# A helical minibinder against an Lcl C-terminal domain protein

The target, an Lcl C-terminal domain-containing protein from Nitrospinota (possibly one domain of it): MTDSIRYIEEPSGSITDKKTGLQWLPKDSKQDLGGWKNIQEVLAYIRIMNQVYAGGCSDWRLPNEKEALSLFNPEVVQKDFEGKDIHISPFFVVSCAYRIWTSDVNDEGKHCCLNLRTGEKMYLDKSERENNSTRLVRGKTL

The starting binder, 64 residues long: DDWLRRLLRWLEESMYRNRNNRALQELFRQLLQRLIKQELDDDHFSHESDDDDDDDRRRRRRRR

Computed backbone of the complex, before any changes:
């Protein structure tokens, strides 16, 4: 599915992904807040974004690994906050963060992040801030 | 309390109508940061369960 057909901007500003049926906000938390955040901080960000009906909705959440990976597409490229190639559709706001927290936790209690430059996951301590952002999703969990 | 959240909601809508308005974006960012800080301070005093933050509950979105 080509990028121009896959994504639709809703009147409220959210983005519908027709391939997955999920909806996303167009900016990541680093773009909204101007800084990197750990897990506790992104959970607070999600609560506030729901309270203010960001994108016209109040049921935003962390993506799981599968949902985060669905944003990665090696056939598309745009530039992240450092001007490096990142494989997220240009339908999302440019100069984005490249690493996003997910809701997944491994057996060691570490939290999954997905790197949108490479499609690789990594597990980090919940307190890690450096280069960590997230994206908000809603819809049926994959 | 609710007034600030209503203002933030209005700002969020206004930014979509005026996507290049840096003053609106900066005000939104400042207010959002303020509310998040208040939320984190409340969490520190008992707003959310420590089990959800510290241990196995963070894994509940997938099984252990």
């Amino acid at each position: 599915m080509t990028d121009s057909i896959r994504y639709i901007e809703e009147p409220s500003g959210s983005i519908t992904d027709k391939k997955t049926g999920l909806q996303w906000l167009p900016k990541d938390s680093k773009q909204d807040l101007g800084g990197w955040k750990n897990i506790q901080e992104v959970l607070a960000y999600i609560r506030i974004m729901n309270q203010v009906y960001a994108g016209g909705c109040s049921d935003w959440r962390l993506p799981n690994e599968k949902e985060a990976l669905s944003l990665f597409n090696p056939e598309v490229v745009q530039k992240d906050f450092e001007g490096k190639d990142i494989h997220i559709s240009p339908f999302f706001v440019v100069s984005c963060a490249y690493r996003i927290w997910t809701s997944d936790v491994n057996d060691e209690g570490k939290h999954c992040c997905l790197n949108l430059r490479t499609g690789e996951k990594m597990y980090l301590d919940k307190s890690e801030r450096e280069n960590n952002s997230t994206r908000l999703v809603r819809g049926k969990t994959l | 309390d609710d007034w600030l959240r209503r203002l933030l909601r209005w700002l969020e809508e206004s930014m979509y109508r005026n996507r290049n308005n840096r003053a609106l974006q900066e005000l939104f960012r400042q207010l959002l940061q303020r509310l998040i800080k208040q939320e984190l301070d409340d969490d520190h005093f008992s707003h959310e369960s420590d089990d959800d933050d510290d241990d196995d509950r963070r894994r509940r979105r997938r099984r252990r």

The site centres on a helical face of the target, where Ala44, Tyr45, Ile48, Met49 and Val52 form a hydrophobic patch with nearby Leu33. Polar residues such as Gln40, Arg47 and Gln51 border it. The binder's second helix lies across this patch, while its first runs past target Val52 toward the loop at Pro11 to Gly13. All structures and binding effects described here are computed, and none is an experimental observation.

## The borders of the hydrophobic patch

The first mutant changes binder Tyr16 to Phe, Glu39 to Ala and Leu40 to Met. Tyr16 rests on target Gly13, Glu39 touches target Ala44 and forms a salt bridge with Arg47, and Leu40 covers target Gln40, Glu41 and Ala44. Predicted affinity falls sharply from that of the starting design. No reliable bound arrangement emerges, and the loss cannot be assigned to any one mutation.

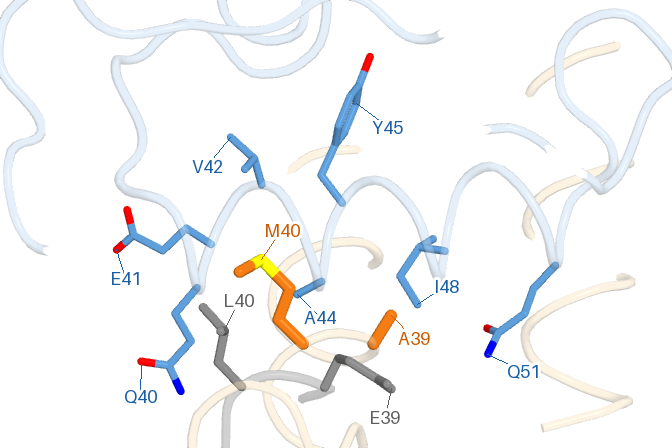
Leu40 to Met and Glu39 to Ala are overlaid on the earlier pose near target Gln40, Glu41 and Ala44, with old side chains gray, new ones orange and target residues blue. Dashes in these pictures mark polar contacts in a single prediction; the text goes by what most predictions agree on, which may be fewer bonds.

Binder Arg29, which lies against target Leu33 and hydrogen-bonds to the backbone of Gln31, next becomes Phe. This is predicted to be severely damaging, and the binder can no longer be placed with confidence. A rigid ring may be a poor substitute for a flexible, polar-tipped chain beside exposed target backbone.

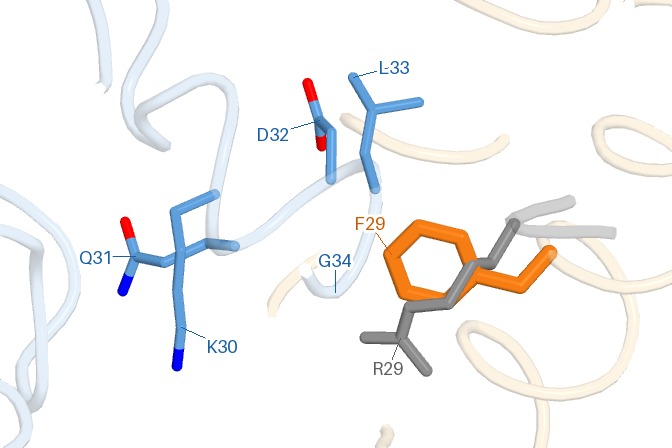
Arg29 to Phe is overlaid on the earlier pose beside target Gln31, Asp32 and Leu33.

Gln33 to Ser alters a binder residue that hydrogen-bonds to the backbone of target Leu33. Predicted affinity increases, and this mutant replaces the starting design as the running best. Serine keeps the bond, and binder Glu39 gains contact with target Ile48. The shorter side chain plausibly gives up less freedom of motion to make the same interaction.

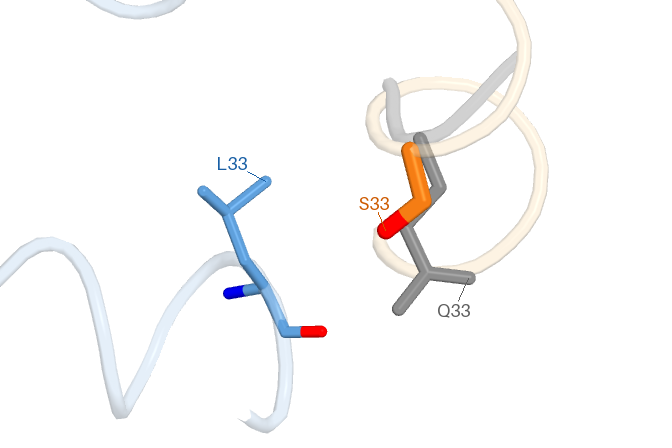
Gln33 to Ser is shown with target Leu33.

On that background come Glu12 to Met, Ile36 to Val and Asp56 to Ala. Glu12 touches target Ala54, Ile36 sits among target Leu33, Ala44, Tyr45 and Ile48, and Asp56, in the binder's tail, has no lasting partner. The combination is predicted to be beneficial and is carried forward. Met12 stays on Ala54, Val36 gives up only Leu33, and binder Leu32 now reaches target Asp32. Methionine may suit a nonpolar neighbour better than glutamate does, or valine may let the helix settle, but their effects are not separated.

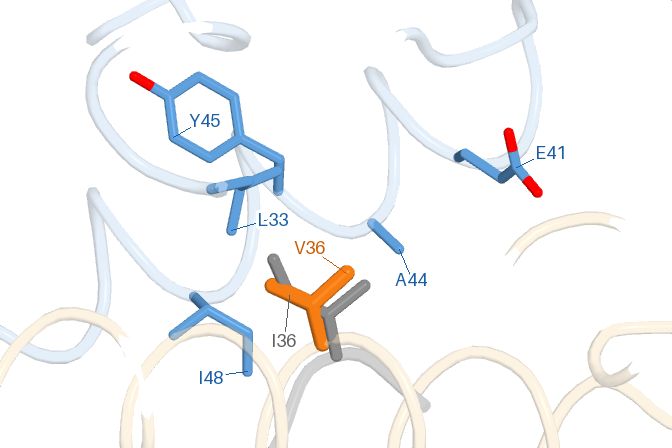
Ile36 to Val is shown among target Leu33, Ala44, Tyr45 and Ile48.

Another mutant combines Phe28 to Tyr, Glu39 to Val and His44 to Asn in the binder's second helix. Of these, only Glu39 steadily engages the target, at Ala44, Arg47 and Ile48. The set is predicted to be neutral and is not kept. Val39 retains the packing without the salt bridge, Tyr28 hydrogen-bonds to target Asp32, Asn44 grazes target Gln40, and Met12 picks up target Val52. These gains and losses may be small, or may cancel.

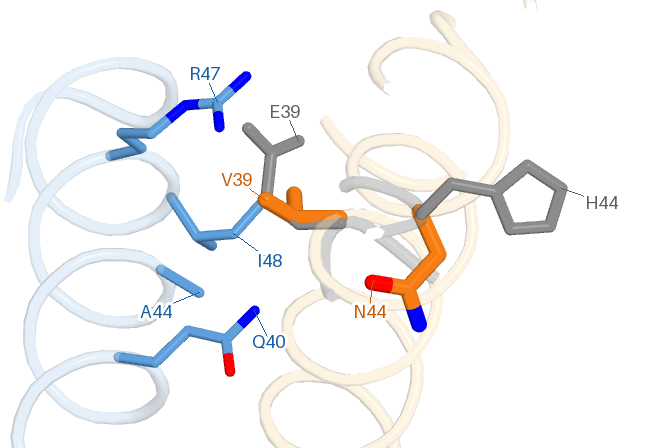
Glu39 to Val and His44 to Asn appear with target Gln40, Ala44, Arg47 and Ile48.

## Around target Ile48, and the binder's tail

Binder Leu32 nestles among target Asp32, Leu33, Tyr45, Ile48 and Met49. Leu32 to Ile is joined by Val36 to Ile and Glu39 to His, both at positions touching target Ala44 and Ile48. Predicted affinity decreases greatly, and no dependable pose is found. Since earlier designs accommodate Ile36, suspicion falls more on the altered branching at 32 or the histidine near target Arg47.

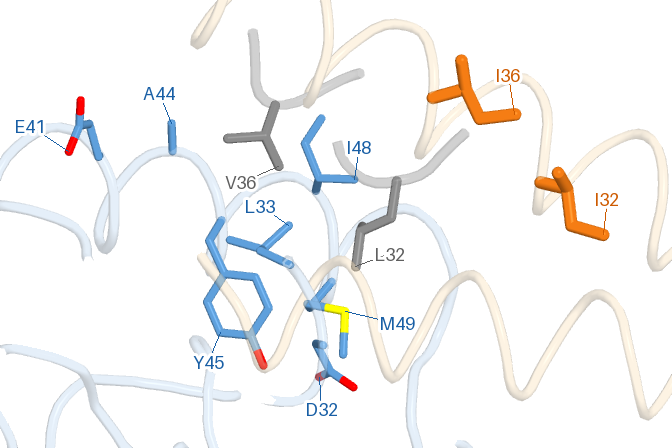
Val36 to Ile and Leu32 to Ile are superimposed on the earlier pose with target Leu33, Ala44, Tyr45 and Ile48.

Leu32 to Phe puts a ring in the same hollow. It comes with Asp43 to Glu, at a salt bridge to target Arg47, and Asp52 to His, at a tail position with no steady contact. The mutant is expected to hurt binding badly. Its placement is uncertain, so crowding by the ring is only a possible cause.

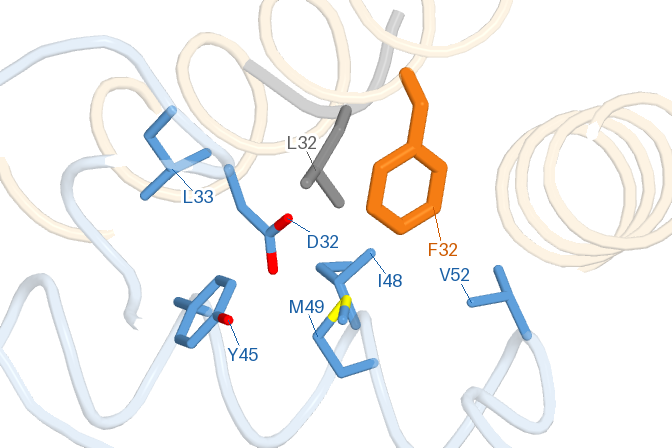
Leu32 to Phe is laid onto the earlier pose among target Leu33, Tyr45, Ile48 and Met49.

Binder Leu35 leans on target Ile48. Leu35 to Ile is combined with Asp53 to Asn and Arg59 to Gln, both in the unengaged tail. Predicted affinity holds about level, and the running best stands. Ile35 still meets Ile48, which suggests that either branching pattern fits here.

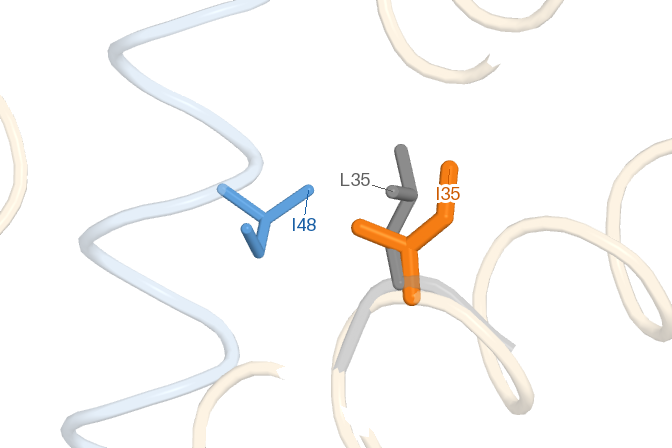
Leu35 to Ile is shown against target Ile48.

The next mutant carries Leu8 to Val, Leu32 to Gln and Asp43 to Gln. The old residues respectively touch target Val52, fill the hollow by target Tyr45 and pair with target Arg47. Together the mutations are predicted to be strongly deleterious, leaving no trustworthy pose. Burying a polar amide at 32 could be costly, although the shorter chain at 8 and the lost charge at 43 may contribute.

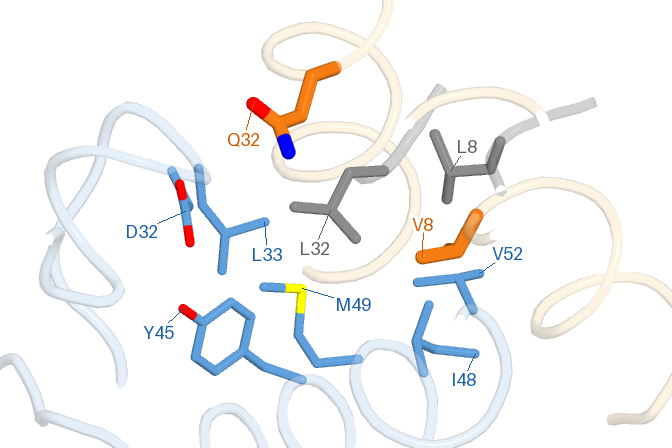
Leu32 to Gln and Leu8 to Val are overlaid on the earlier pose near target Tyr45, Ile48, Met49 and Val52.

Glu48 to Ala removes a charge from a binder loop position with no regular target partner. It is predicted to be tolerated, without gain, and is not adopted. Alanine makes no steady contact either, consistent with a position outside the interface.

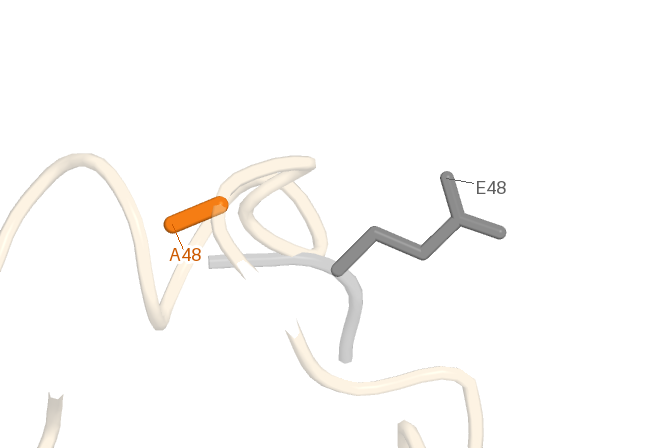
Glu48 to Ala is shown with the old binder laid onto the new pose and no target residue near enough to draw.

Leu35 to Tyr and Leu40 to Tyr arrive with Arg63 to Leu in the free tail. Leu35 adjoins target Ile48, and Leu40 spans target Gln40, Glu41 and Ala44. Predicted affinity falls. Tyr35 keeps Ile48 and binder His44 gains target Gln40, but Tyr40 leaves Ala44. Packing is also lost between binder Leu32 and target Tyr45, and between binder Glu39 and target Arg47. One or both rings may prop the helix away from the surface.

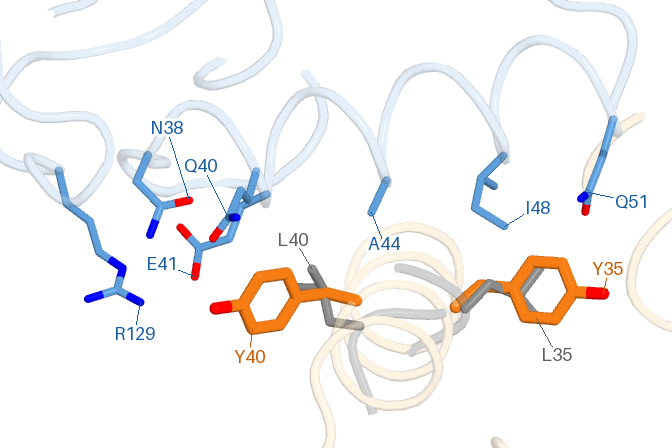
Leu40 to Tyr and Leu35 to Tyr appear with target Gln40, Glu41, Ala44 and Ile48.

## The target's Pro11 loop and the central hollow

In the running best, Tyr16 lies along target Pro11, Ser12 and Gly13, hydrogen-bonding to Glu9 and the Pro11 backbone. Tyr16 to Met is combined with Leu32 to Val in the hollow and Asp53 to Glu in the tail. These mutations are predicted to be deleterious. Met16 touches only target Ser12, and Val32 only target Leu33. Valine seems too short to fill the hollow, though the thinner loop contact may also matter.

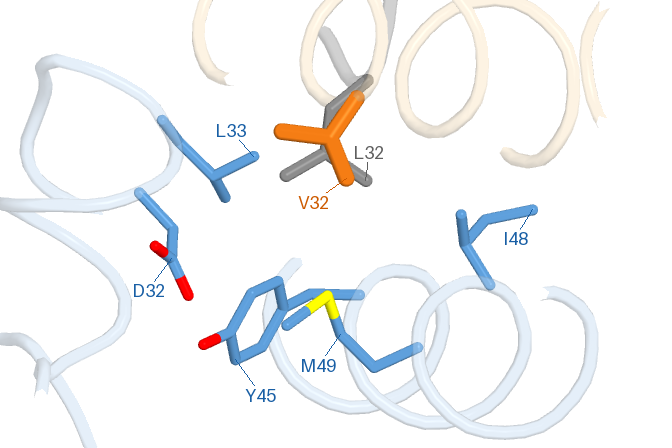
Leu32 to Val is shown with target Asp32, Leu33, Tyr45, Ile48 and Met49.

Leu32 to His and Leu35 to Ile change two binder neighbours of target Ile48, alongside Asp52 to Ala in the tail. Predicted affinity decreases steeply. Both new interface residues still reach Ile48, but the binder shifts. His32 lacks leucine's contacts with target Asp32 and Met49, Ser33 loses its hydrogen bond, and Val36 parts from target Tyr45 and Ile48. Given the earlier tolerance of Ile35, the polar ring at 32 is the likeliest cause.

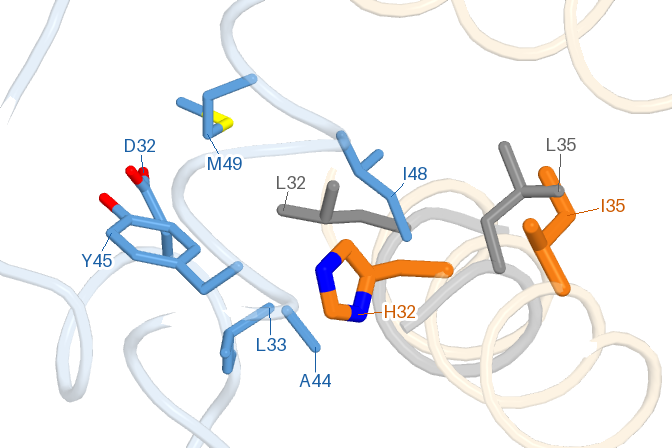
Leu32 to His and Leu35 to Ile appear among target Leu33, Tyr45, Ile48 and Met49.

A further mutant has Arg5 to Leu, Tyr16 to Arg and Arg64 to Gln. Arg5 touches and hydrogen-bonds to target Gln51, Tyr16 lines the Pro11 loop, and Arg64 has no stable partner. Predicted affinity rises, and all three mutations enter the running best. Leu5 meets Gln51 without the bond, Arg16 keeps the Pro11 backbone bond and the Ser12 contact, and Met12 adds target Val52. The first helix may sit better, but the contacts do not clearly explain the gain.

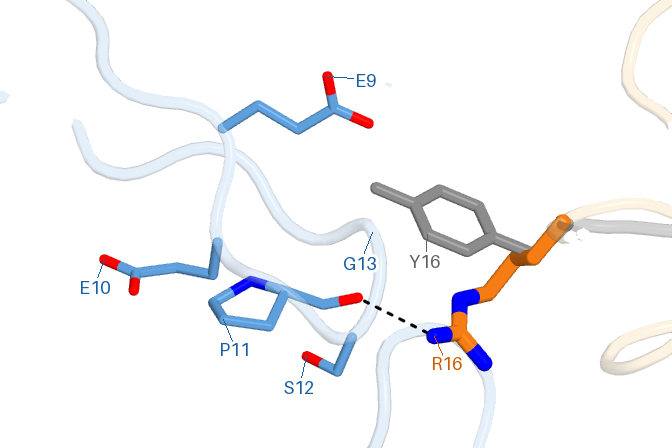
Tyr16 to Arg is shown beside the target segment from Glu9 to Gly13.

## The charged edges at target Arg47 and Glu9

Glu39 to Val now appears alone, replacing the binder glutamate that touches target Ala44 and Ile48 and pairs with Arg47. Predicted affinity is essentially unchanged, so Glu39 stays. Valine preserves the packing, and binder Phe28 gains target Asp32. The salt bridge apparently adds little, as is common for ion pairs exposed to water.

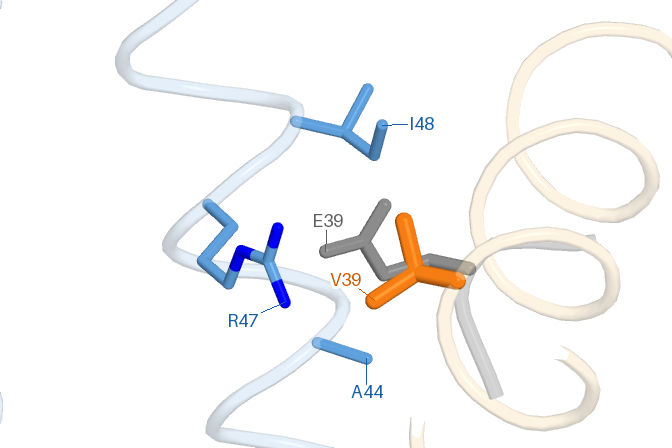
Glu39 to Val is shown with target Ala44, Arg47 and Ile48.

Glu39 to Gln, at that same site, comes with binder Arg9 to Glu and Arg19 to Gln. Arg9 hydrogen-bonds to the backbone of target Gln51 and lies on Val52 and Tyr53, while Arg19 forms a salt bridge with target Glu9. The mutant is expected neither to help nor to hurt, and is set aside. The new glutamate touches only Val52, Gln19 disengages, and Gln39 keeps its packing without the ion pair. These peripheral charges seem dispensable, at least in combination.

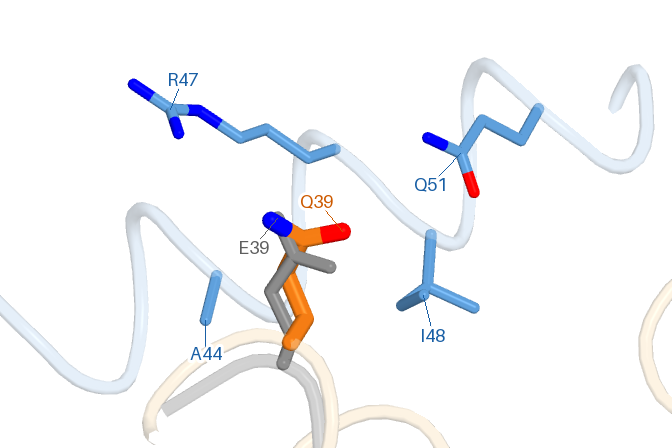
Glu39 to Gln appears beside target Ala44, Arg47, Ile48 and Gln51.

## The interface as a whole

The best design overall carries Arg5 to Leu, Glu12 to Met, Tyr16 to Arg, Gln33 to Ser, Ile36 to Val, Asp56 to Ala and Arg64 to Gln. Its predicted affinity is far above that of the starting design, and its interface is modelled with confidence.

Its sequence: DDWLLRLLRWLMESMRRNRNNRALQELFRQLLSRLVKQELDDDHFSHESDDDDDDARRRRRRRQ

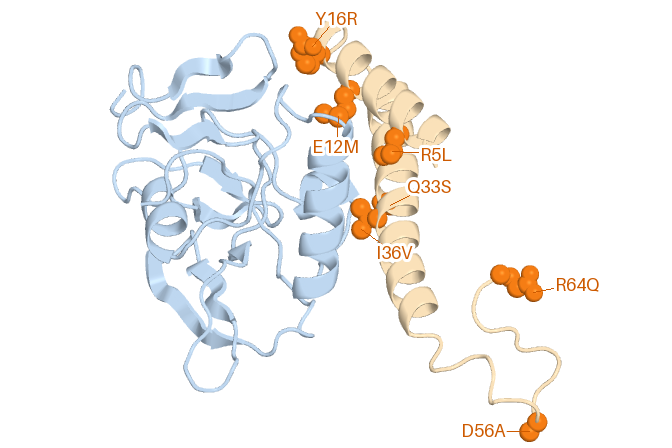
The final complex shows the target in pale blue, the binder in pale orange and the side chains that differ from the start as orange spheres.

Against this target, the predictions favor an aliphatic face on the binder's second helix, made of Leu32, Leu or Ile at 35, Val36 and Leu40. Leu32 appears the most demanding: every mutant replacing it fares worse, although each carries other mutations too. Beside target Leu33, single mutations support Arg over Phe at 29 and a short hydrogen-bonding Ser at 33. Position 39 seems to need packing more than charge, accepting Glu, Val or Gln. Asp43 keeps its salt bridge to target Arg47 but is never changed alone.

On the first helix, the favored design sets Leu5, Leu8, Arg9 and Met12 against target Gln51 to Ala54, with Arg16 bonding to the Pro11 backbone, though their individual contributions are unresolved. The predictions discourage polar, shorter or bulkier residues at 32 and paired tyrosines at 35 and 40, and they show no separate benefit from altering the tail.